The target is Cysteine-rich DPF motif domain-containing protein 1.

Target sequence: MEDRKNTEKTTFKCSLCDFTSRYDYYGRNPPFSKSIVLLEDAYLIQDPFSPTQSHLTIGSNCTLCSADVCVGQNCSIFYTKRFCIPCVKKNITEFPDEIKTELNKR

Starting antibody Fv, numbered sequentially along each chain: VH: QVQLQESGPGLVKPSQTLSLTCSFSGFSPTEKMYNRGWIRQPSGKGLEWLAHINSRDRKDYNPSLKSRLTISKDTSKNQVSLKITSVTAADTAVYFCAHGYILEGGFGYWGQGTLVTVSS VL: DIQMTQSTSSLSASVGDRVTITCRASQSILGGLNWYQQKPGKAVKLLIYYASKLYSGVPSRFSGSGSGTDYTLTISSLQQEDFATYFCQQDHSKAWTFGQGTKLEIK

The predicted pose of the binder on its target:
């Protein structure tokens, strides 16, 4: 059962930095839009600057260690799934060269 | 050269706990982006995923069975184990262990399977 | 849970035929779909991952396609060794699920 918008559990905190935020939904198939299917379970918040109630991904779980990580460049990278930067660095030889290049830019 | 070998009891009485172990050999010791897990198949029926565990101990369970399942690994022995509590005749099946690379999908390597029968 | 349906449980074909096996998901799985081959007495083999990617060592006569909810496995020229049961499986959700299987019988 997917979590719908759950009024009891609304706070996301990144495990790697100081980022915290409310979130409106956690999961992959948000019930408020049947046209949105996410590639991963993610924390969503309604865009506070959008007049149309669009949603933003603010974080997800690392595929390897399960840590809550925000989408910030210093905290995670997405390659087919989201990985925290520490897990990518520990396993860098298993990732494609494009990911190595991307990490060097950060 | 890769080998997966299931080990289990063969016969288990109802209400007991079923314990299975899989030994993994022939994989590179530096490969750390894997899932290892268990699938079962009742006689003449389809495949049912039970659980898997990754190299960082993230565990995922079939939600319909989660209250009865425990997966664990012993990295030093290259073993993954599954326990199923409170078994019934519905748990009679061939049990497979499997190994998959996280950046691909599914399970690229499977054991031969071991039959477990739940019977008084 | 995402249910996977293989509408054909058994299929007969001759060596050299083009064979298509279908699989449908109860909701979109965005290509998170794998195909497996099972033969009696043999280990299950992964054929196709992520809907269309050919697994290492699998003959090129196997191919996969599809998107959203509808996926297919195609064998372009059936060989004697392709007699087997074929399963689709989604790994899009955390709760992995398999189709019921399609048994391919060679006439």
């Amino acid at each position: 059962m997917e979590d719908r918008k759950n009024t009891e559990k609304t706070t996301f905190k990144c495990s790697l930095c100081d980022f915290t935020s409310r979130y409106d939904y956690y999961g992959r198939n948000p019930p408020f839009s049947k046209s949105i299917v996410l590639l991963e379970d993610a924390y969503l918040i309604q865009d506070p600057f959008s007049p149309t109630q669009s949603h933003l991904t603010i974080g997800s779980n690392c595929t390897l260690c399960s840590a809550d990580v925000c989408v910030g460049q210093n905290c995670s990278i997405f390659y087919t799934k989201r990985f925290c930067i520490p897990c990518v660095k520990k396993n860098i030889t298993e990732f494609p060269d494009e990911i190595k290049t991307e990490l060097n830019k950060r | 050269q890769v080998q997966l070998q299931e080990s289990g009891p063969g016969l288990v009485k109802p209400s007991q706990t079923l314990s299975l172990t899989c030994s993994f050999s022939g994989f590179s010791p530096t490969e750390k982006m894997y899932n290892r897990g268990w699938i079962r198949q009742p006689s003449g029926k389809g495949l049912e995923w039970l659980a898997h565990i990754n190299s960082r101990d993230r565990k995922d369970y079939n939600p319909s069975l989660k209250s009865r399942l425990t997966i664990s690994k012993d990295t030093s022995k290259n073993q993954v184990s599954l326990k199923i509590t409170s078994v019934t005749a519905a748990d009679t099946a061939v049990y497979f262990c499997a190994h998959g690379y996280i950046l691909e999908g599914g399970f690229g390597y499977w054991g031969q399977g071991t039959l477990v029968t739940v019977s008084s | 849970d995402i249910q996977m349906t293989q509408s054909t449980s058994s299929l007969s074909a001759s060596v050299g035929d083009r064979v298509t096996i279908t699989c449908r998901a109860s909701q979109s799985i965005l290509g998170g779909l794998n195909w497996y081959q099972q033969k009696p007495g043999k280990a299950v083999k992964l054929l196709i991952y992520y809907a269309s990617k050919l697994y290492s060592g699998v003959p090129s006569r196997f191919s996969g396609s599809g998107s959203g909810t509808d996926y297919t496995l195609t064998i372009s020229s059936l060989q004697q060794e392709d007699f087997a049961t074929y399963f689709c499986q989604q790994d899009h959700s955390k709760a992995w699920t398999f189709g019921q299987g399609t048994k391919l019988e060679i006439k």

All structures and outcomes here are computed predictions, and none comes from an experiment.

## Step 1: Heavy K32G

What happens when heavy K32G removes a side chain from CDR-H1? The variant outperforms the start in silico and becomes the baseline. The lysine's backbone hydrogen bond to target E94 gives way to a light touch on N91 and E94. Heavy R58 gains a bond to target C65 and heavy L103 meets E94, while a hydrogen bond from heavy Y101 and a salt bridge from light K94 disappear. Glycine's flexibility may let the loop settle more comfortably.

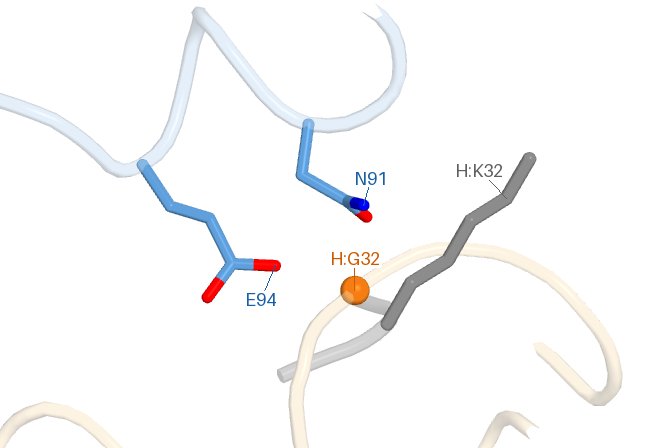
Heavy K32G beside target N91 and E94, with the old side chain gray, the new one orange and the target blue. Only one of the repeated predictions is pictured each time, with dashes for its possible hydrogen bonds; the text goes by what most predictions agree on, which may be fewer bonds.

## Step 2: Heavy N54G/light L30S

Do smaller residues suit CDR-H2 and CDR-L1? Heavy N54G/light L30S underperforms the baseline badly in silico. The asparagine's hydrogen bond to the target L64 backbone is lost, as is the leucine's hydrophobic contact with target V37, L38 and L39, and the antibody shifts position. Either loss could be responsible.

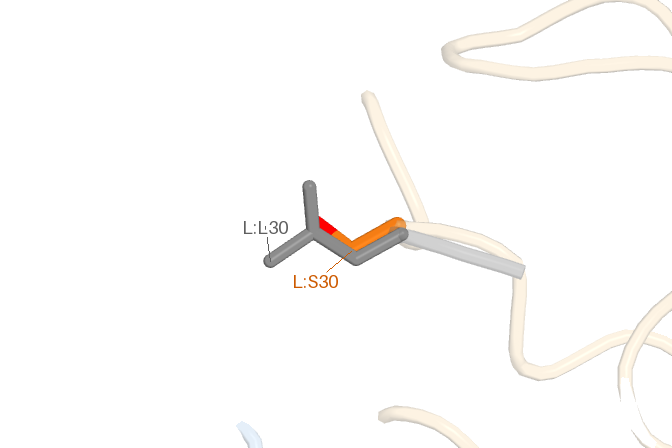
Light L30S, with the old binder laid onto the new pose and no target residue near enough to draw.

## Step 3: Heavy Y101V

Does CDR-H3 need this aromatic ring? Heavy Y101V is expected to make little difference, so the baseline stays. Tyrosine and valine both only graze target E94, suggesting that the ring contributes little to the interface.

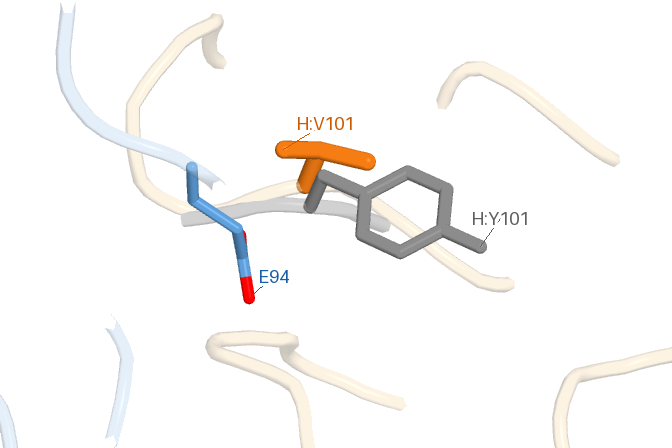
Heavy Y101V next to target E94.

## Step 4: Heavy S55Q/Y101F

What about heavy S55Q/Y101F, which lengthens a CDR-H2 side chain and removes the tyrosine's hydroxyl? The pair is expected to hurt. Glutamine brushes target N91 as well as L64, while phenylalanine holds no lasting contact. Among other rearrangements, heavy M33 loses its backbone hydrogen bond to target E94. That may matter, but neither substitution can be singled out.

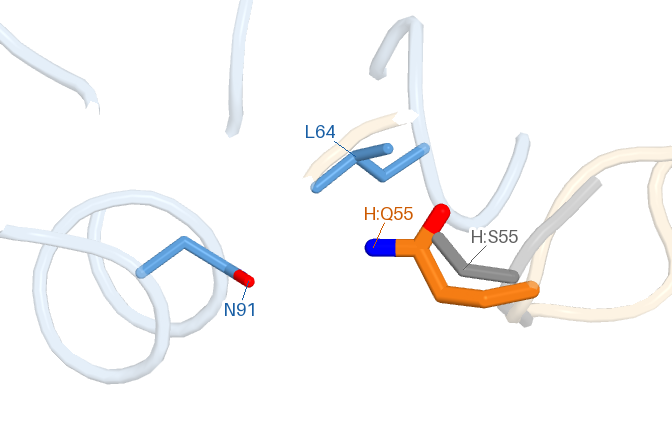
Heavy S55Q near target L64 and N91.

## Step 5: Heavy L103H

Can histidine replace leucine in CDR-H3? In silico, heavy L103H underperforms by a wide margin. The leucine nestles against target Y79, F83, E94 and F95, whereas the variant cannot be placed reliably on the target. A polar ring is probably a poor match for this largely aromatic patch.

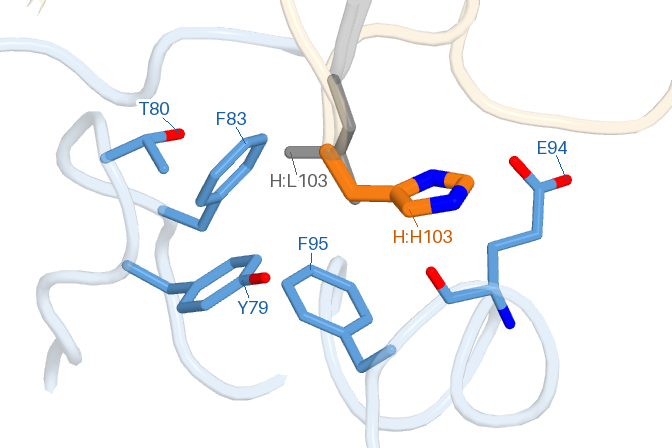
Heavy L103H with target Y79, T80, F83, E94 and F95.

## Step 6: Heavy R58K/I102P

How does heavy R58K/I102P fare? It is expected to hurt severely. In the baseline, R58 in CDR-H2 lies against target C65 and bonds to its backbone, and I102 in CDR-H3 rests on target F83. The variant has no dependable predicted placement. Proline might distort its loop, though its effect cannot be separated from the lysine's.

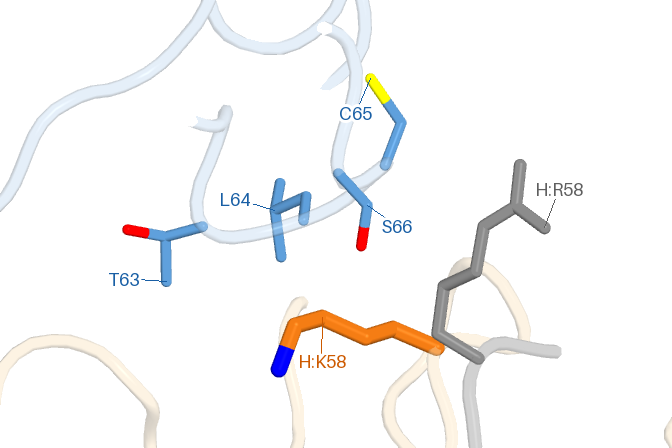
Heavy R58K alongside target T63, L64, C65 and S66.

## Step 7: Heavy R58V/light S93Y

What if heavy R58V/light S93Y shrinks that arginine and adds a ring to CDR-L3? This design outperforms the baseline in silico, and both substitutions carry forward. Valine gives up the hydrogen bond but still sits against target C65. Where serine hardly reaches target R28, tyrosine lies along R28 and N29 and hydrogen-bonds to N29. The added contact is a plausible explanation, but the credit belongs to the pair.

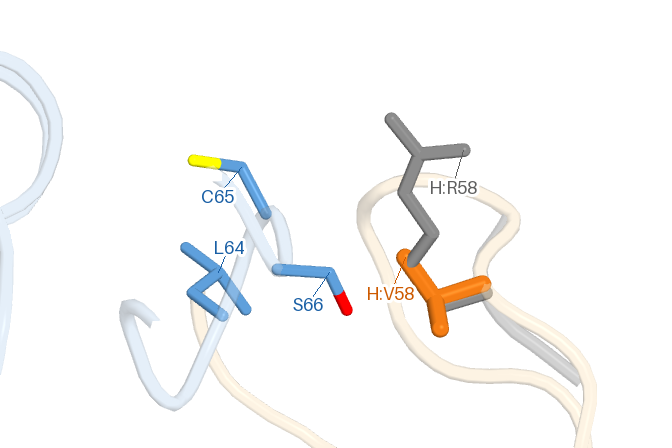
Heavy R58V beside target L64, C65 and S66.

## Step 8: Heavy M33I

Is one hydrophobic residue as good as another in CDR-H1? Heavy M33I underperforms sharply in silico. Isoleucine touches the same target residues as methionine (L64, F83, N91, E94 and F95), but the backbone hydrogen bond to E94 is gone. Branching close to the backbone may prevent the fit that flexible methionine achieves.

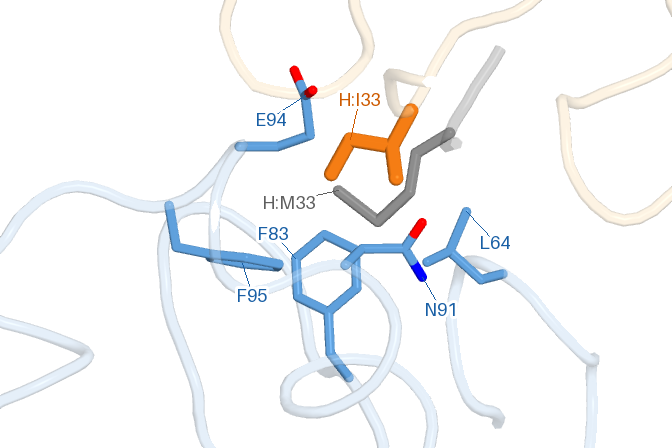
Heavy M33I among target L64, F83, N91, E94 and F95.

## Step 9: Heavy S55R

What does a long, charged side chain do in CDR-H2? Heavy S55R is expected to hurt a great deal. Serine only skims target L64, while arginine forms a hydrogen bond to target N91. The contacts do not explain the result.

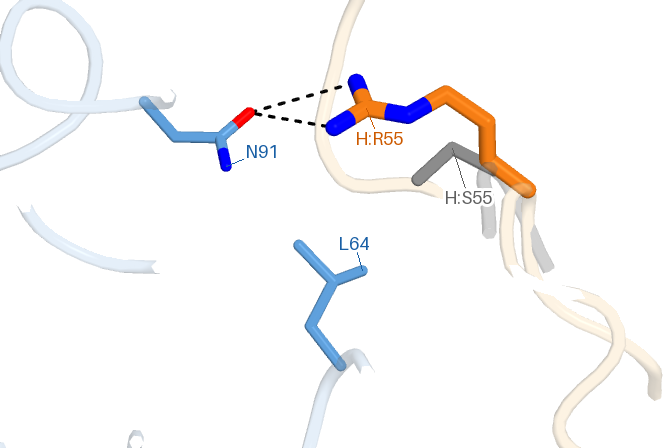
Heavy S55R near target L64 and N91.

## Step 10: Light L30Y

Would an aromatic ring suit CDR-L1? Light L30Y underperforms the baseline in silico. Leucine contacts both V37 and L39 on the target, but tyrosine keeps only V37. The flat, larger ring probably follows this hydrophobic loop less closely.

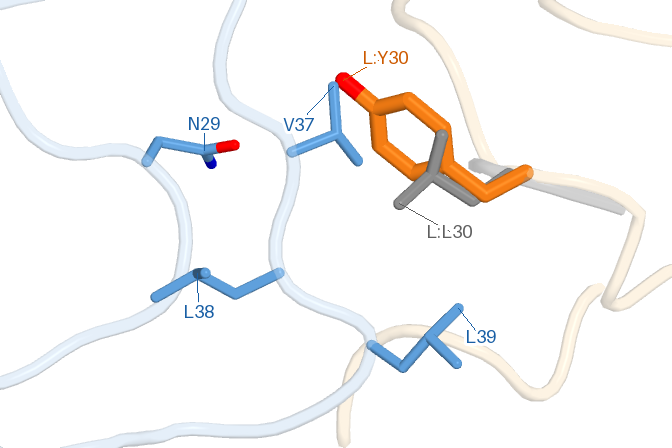
Light L30Y with target N29, V37, L38 and L39.

## Step 11: Heavy G32N/N54Q

What comes of enlarging two residues with heavy G32N/N54Q? The combination is expected to hurt greatly. In the baseline, glycine sits lightly against target N91 and E94, and asparagine bonds to the target L64 backbone. No trustworthy arrangement emerges for the variant. Glutamine could overshoot that bond, or CDR-H1 could miss glycine's flexibility.

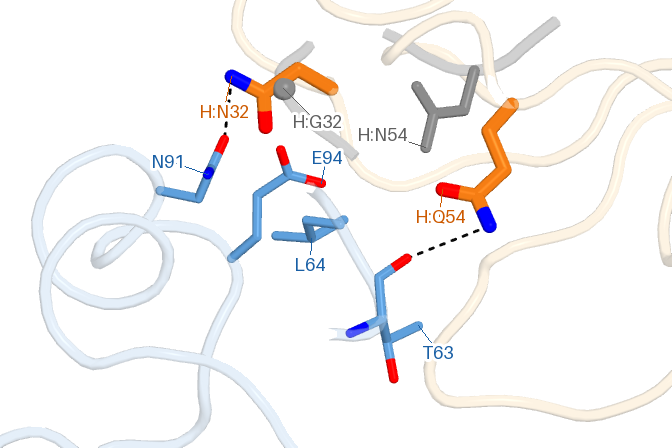
Heavy G32N/N54Q with target T63, L64, N91 and E94.

## Step 12: Heavy M33K/L103F

How do a charge and a ring fare together in heavy M33K/L103F? They underperform heavily in silico. The original methionine and leucine both press against target F83 and F95, and with both replaced the antibody's position becomes uncertain. Burying lysine's charge is likely costly, and phenylalanine may be too bulky.

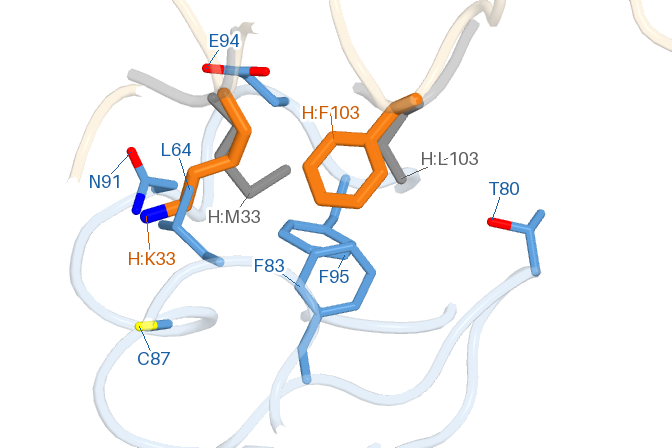
Heavy M33K/L103F laid onto the earlier design's pose, with target residues including L64, F83, E94 and F95.

## Step 13: Heavy L103Y

Does the target's aromatic patch favor an aromatic partner? Heavy L103Y is expected to hurt substantially. Tyrosine retains the contact with target E94 but loses Y79, F83 and F95. Heavy I102 gains a backbone hydrogen bond to target K81, while heavy M33 loses its own to E94. Taken with the histidine and phenylalanine variants, this suggests that the site fits leucine's shape better than a ring.

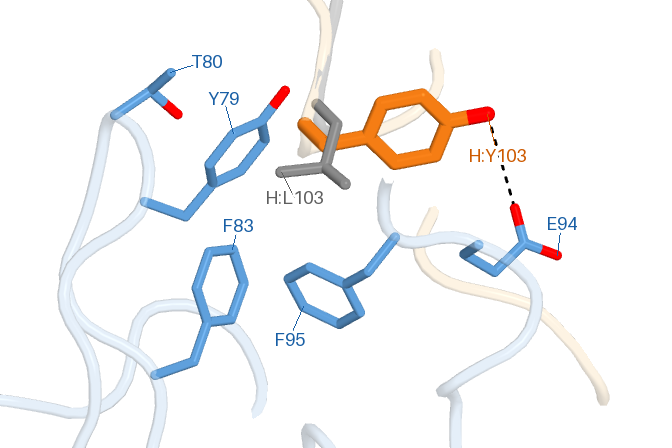
Heavy L103Y with target Y79, T80, F83, E94 and F95.

## Step 14: Heavy Y101R

What does a positive charge do in CDR-H3? Heavy Y101R is expected to help and joins the baseline. Neither tyrosine nor arginine keeps a consistent contact with the target, so direct interactions offer no explanation. Longer-range attraction to target E94 is one possibility.

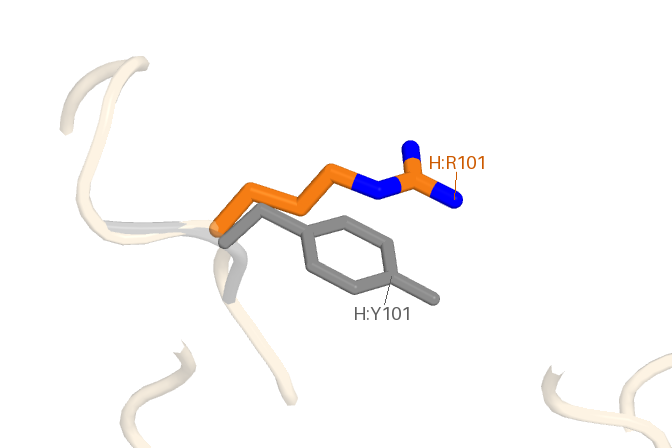
Heavy Y101R, with no target residue close enough to show.

## Step 15: Heavy M33T/R56H

What follows from shortening side chains in CDR-H1 and CDR-H2 with heavy M33T/R56H? The variant underperforms the baseline by a long way in silico. Threonine adds a hydrogen bond to target E94 but no longer reaches F83 or F95. Histidine stays against target L64 and removes arginine's positive charge from beside target K90. Light L30 and H92 also lose contacts. The lost hydrophobic packing may outweigh the polar gains, though neither substitution is tested alone.

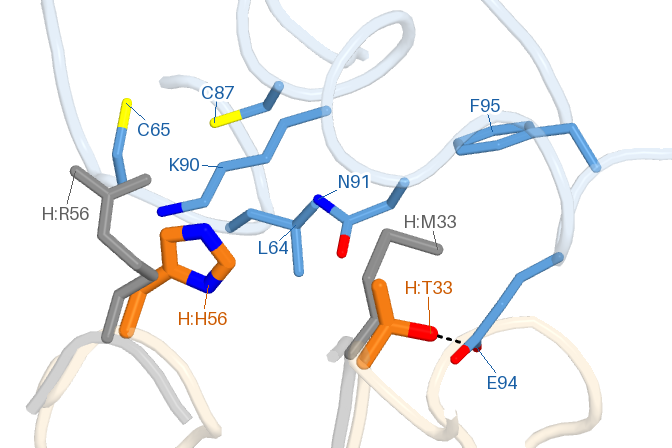
Heavy M33T/R56H with target residues including L64, K90, N91, E94 and F95.

## The resulting design

The best design in this series carries heavy K32G/R58V/Y101R and light S93Y. It far outperforms the start in silico, and its interface is predicted with confidence.

Final sequence: VH: QVQLQESGPGLVKPSQTLSLTCSFSGFSPTEGMYNRGWIRQPSGKGLEWLAHINSRDVKDYNPSLKSRLTISKDTSKNQVSLKITSVTAADTAVYFCAHGRILEGGFGYWGQGTLVTVSS VL: DIQMTQSTSSLSASVGDRVTITCRASQSILGGLNWYQQKPGKAVKLLIYYASKLYSGVPSRFSGSGSGTDYTLTISSLQQEDFATYFCQQDHYKAWTFGQGTKLEIK

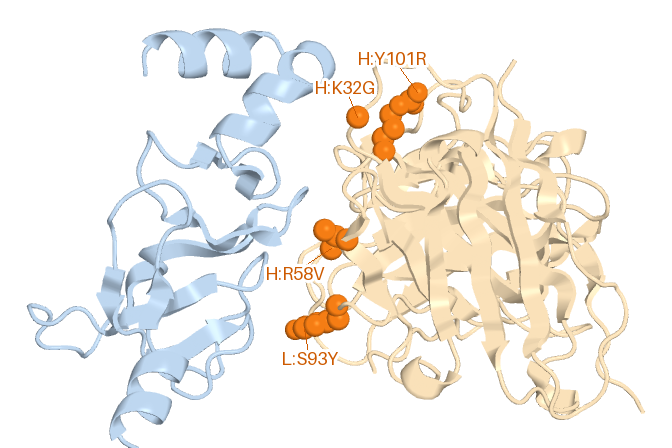
The whole final complex, with the target pale blue, the binder pale orange and side chains that differ from the start as orange spheres.

## What this target wants

The predictions favor nonaromatic hydrophobic side chains against the target's patch around F83 and F95: flexible methionine at heavy 33 and leucine at heavy 103, with heavy I102 alongside. A second leucine, light L30, covers target V37 to L39. Hydrogen bonds surround this packing, from the backbones of heavy G32 and M33 to target E94, from heavy N54 to target L64, and from light H92 to target R28 and L38.

They also favor glycine at heavy 32, arginine at heavy 101, and heavy V58 paired with light Y93, which meet target C65 and R28/N29 respectively. They disfavor rings at heavy 103 or light 30, isoleucine at heavy 33 and arginine at heavy 55. Replacing heavy N54 or I102 looks risky too, although that evidence comes only from paired substitutions.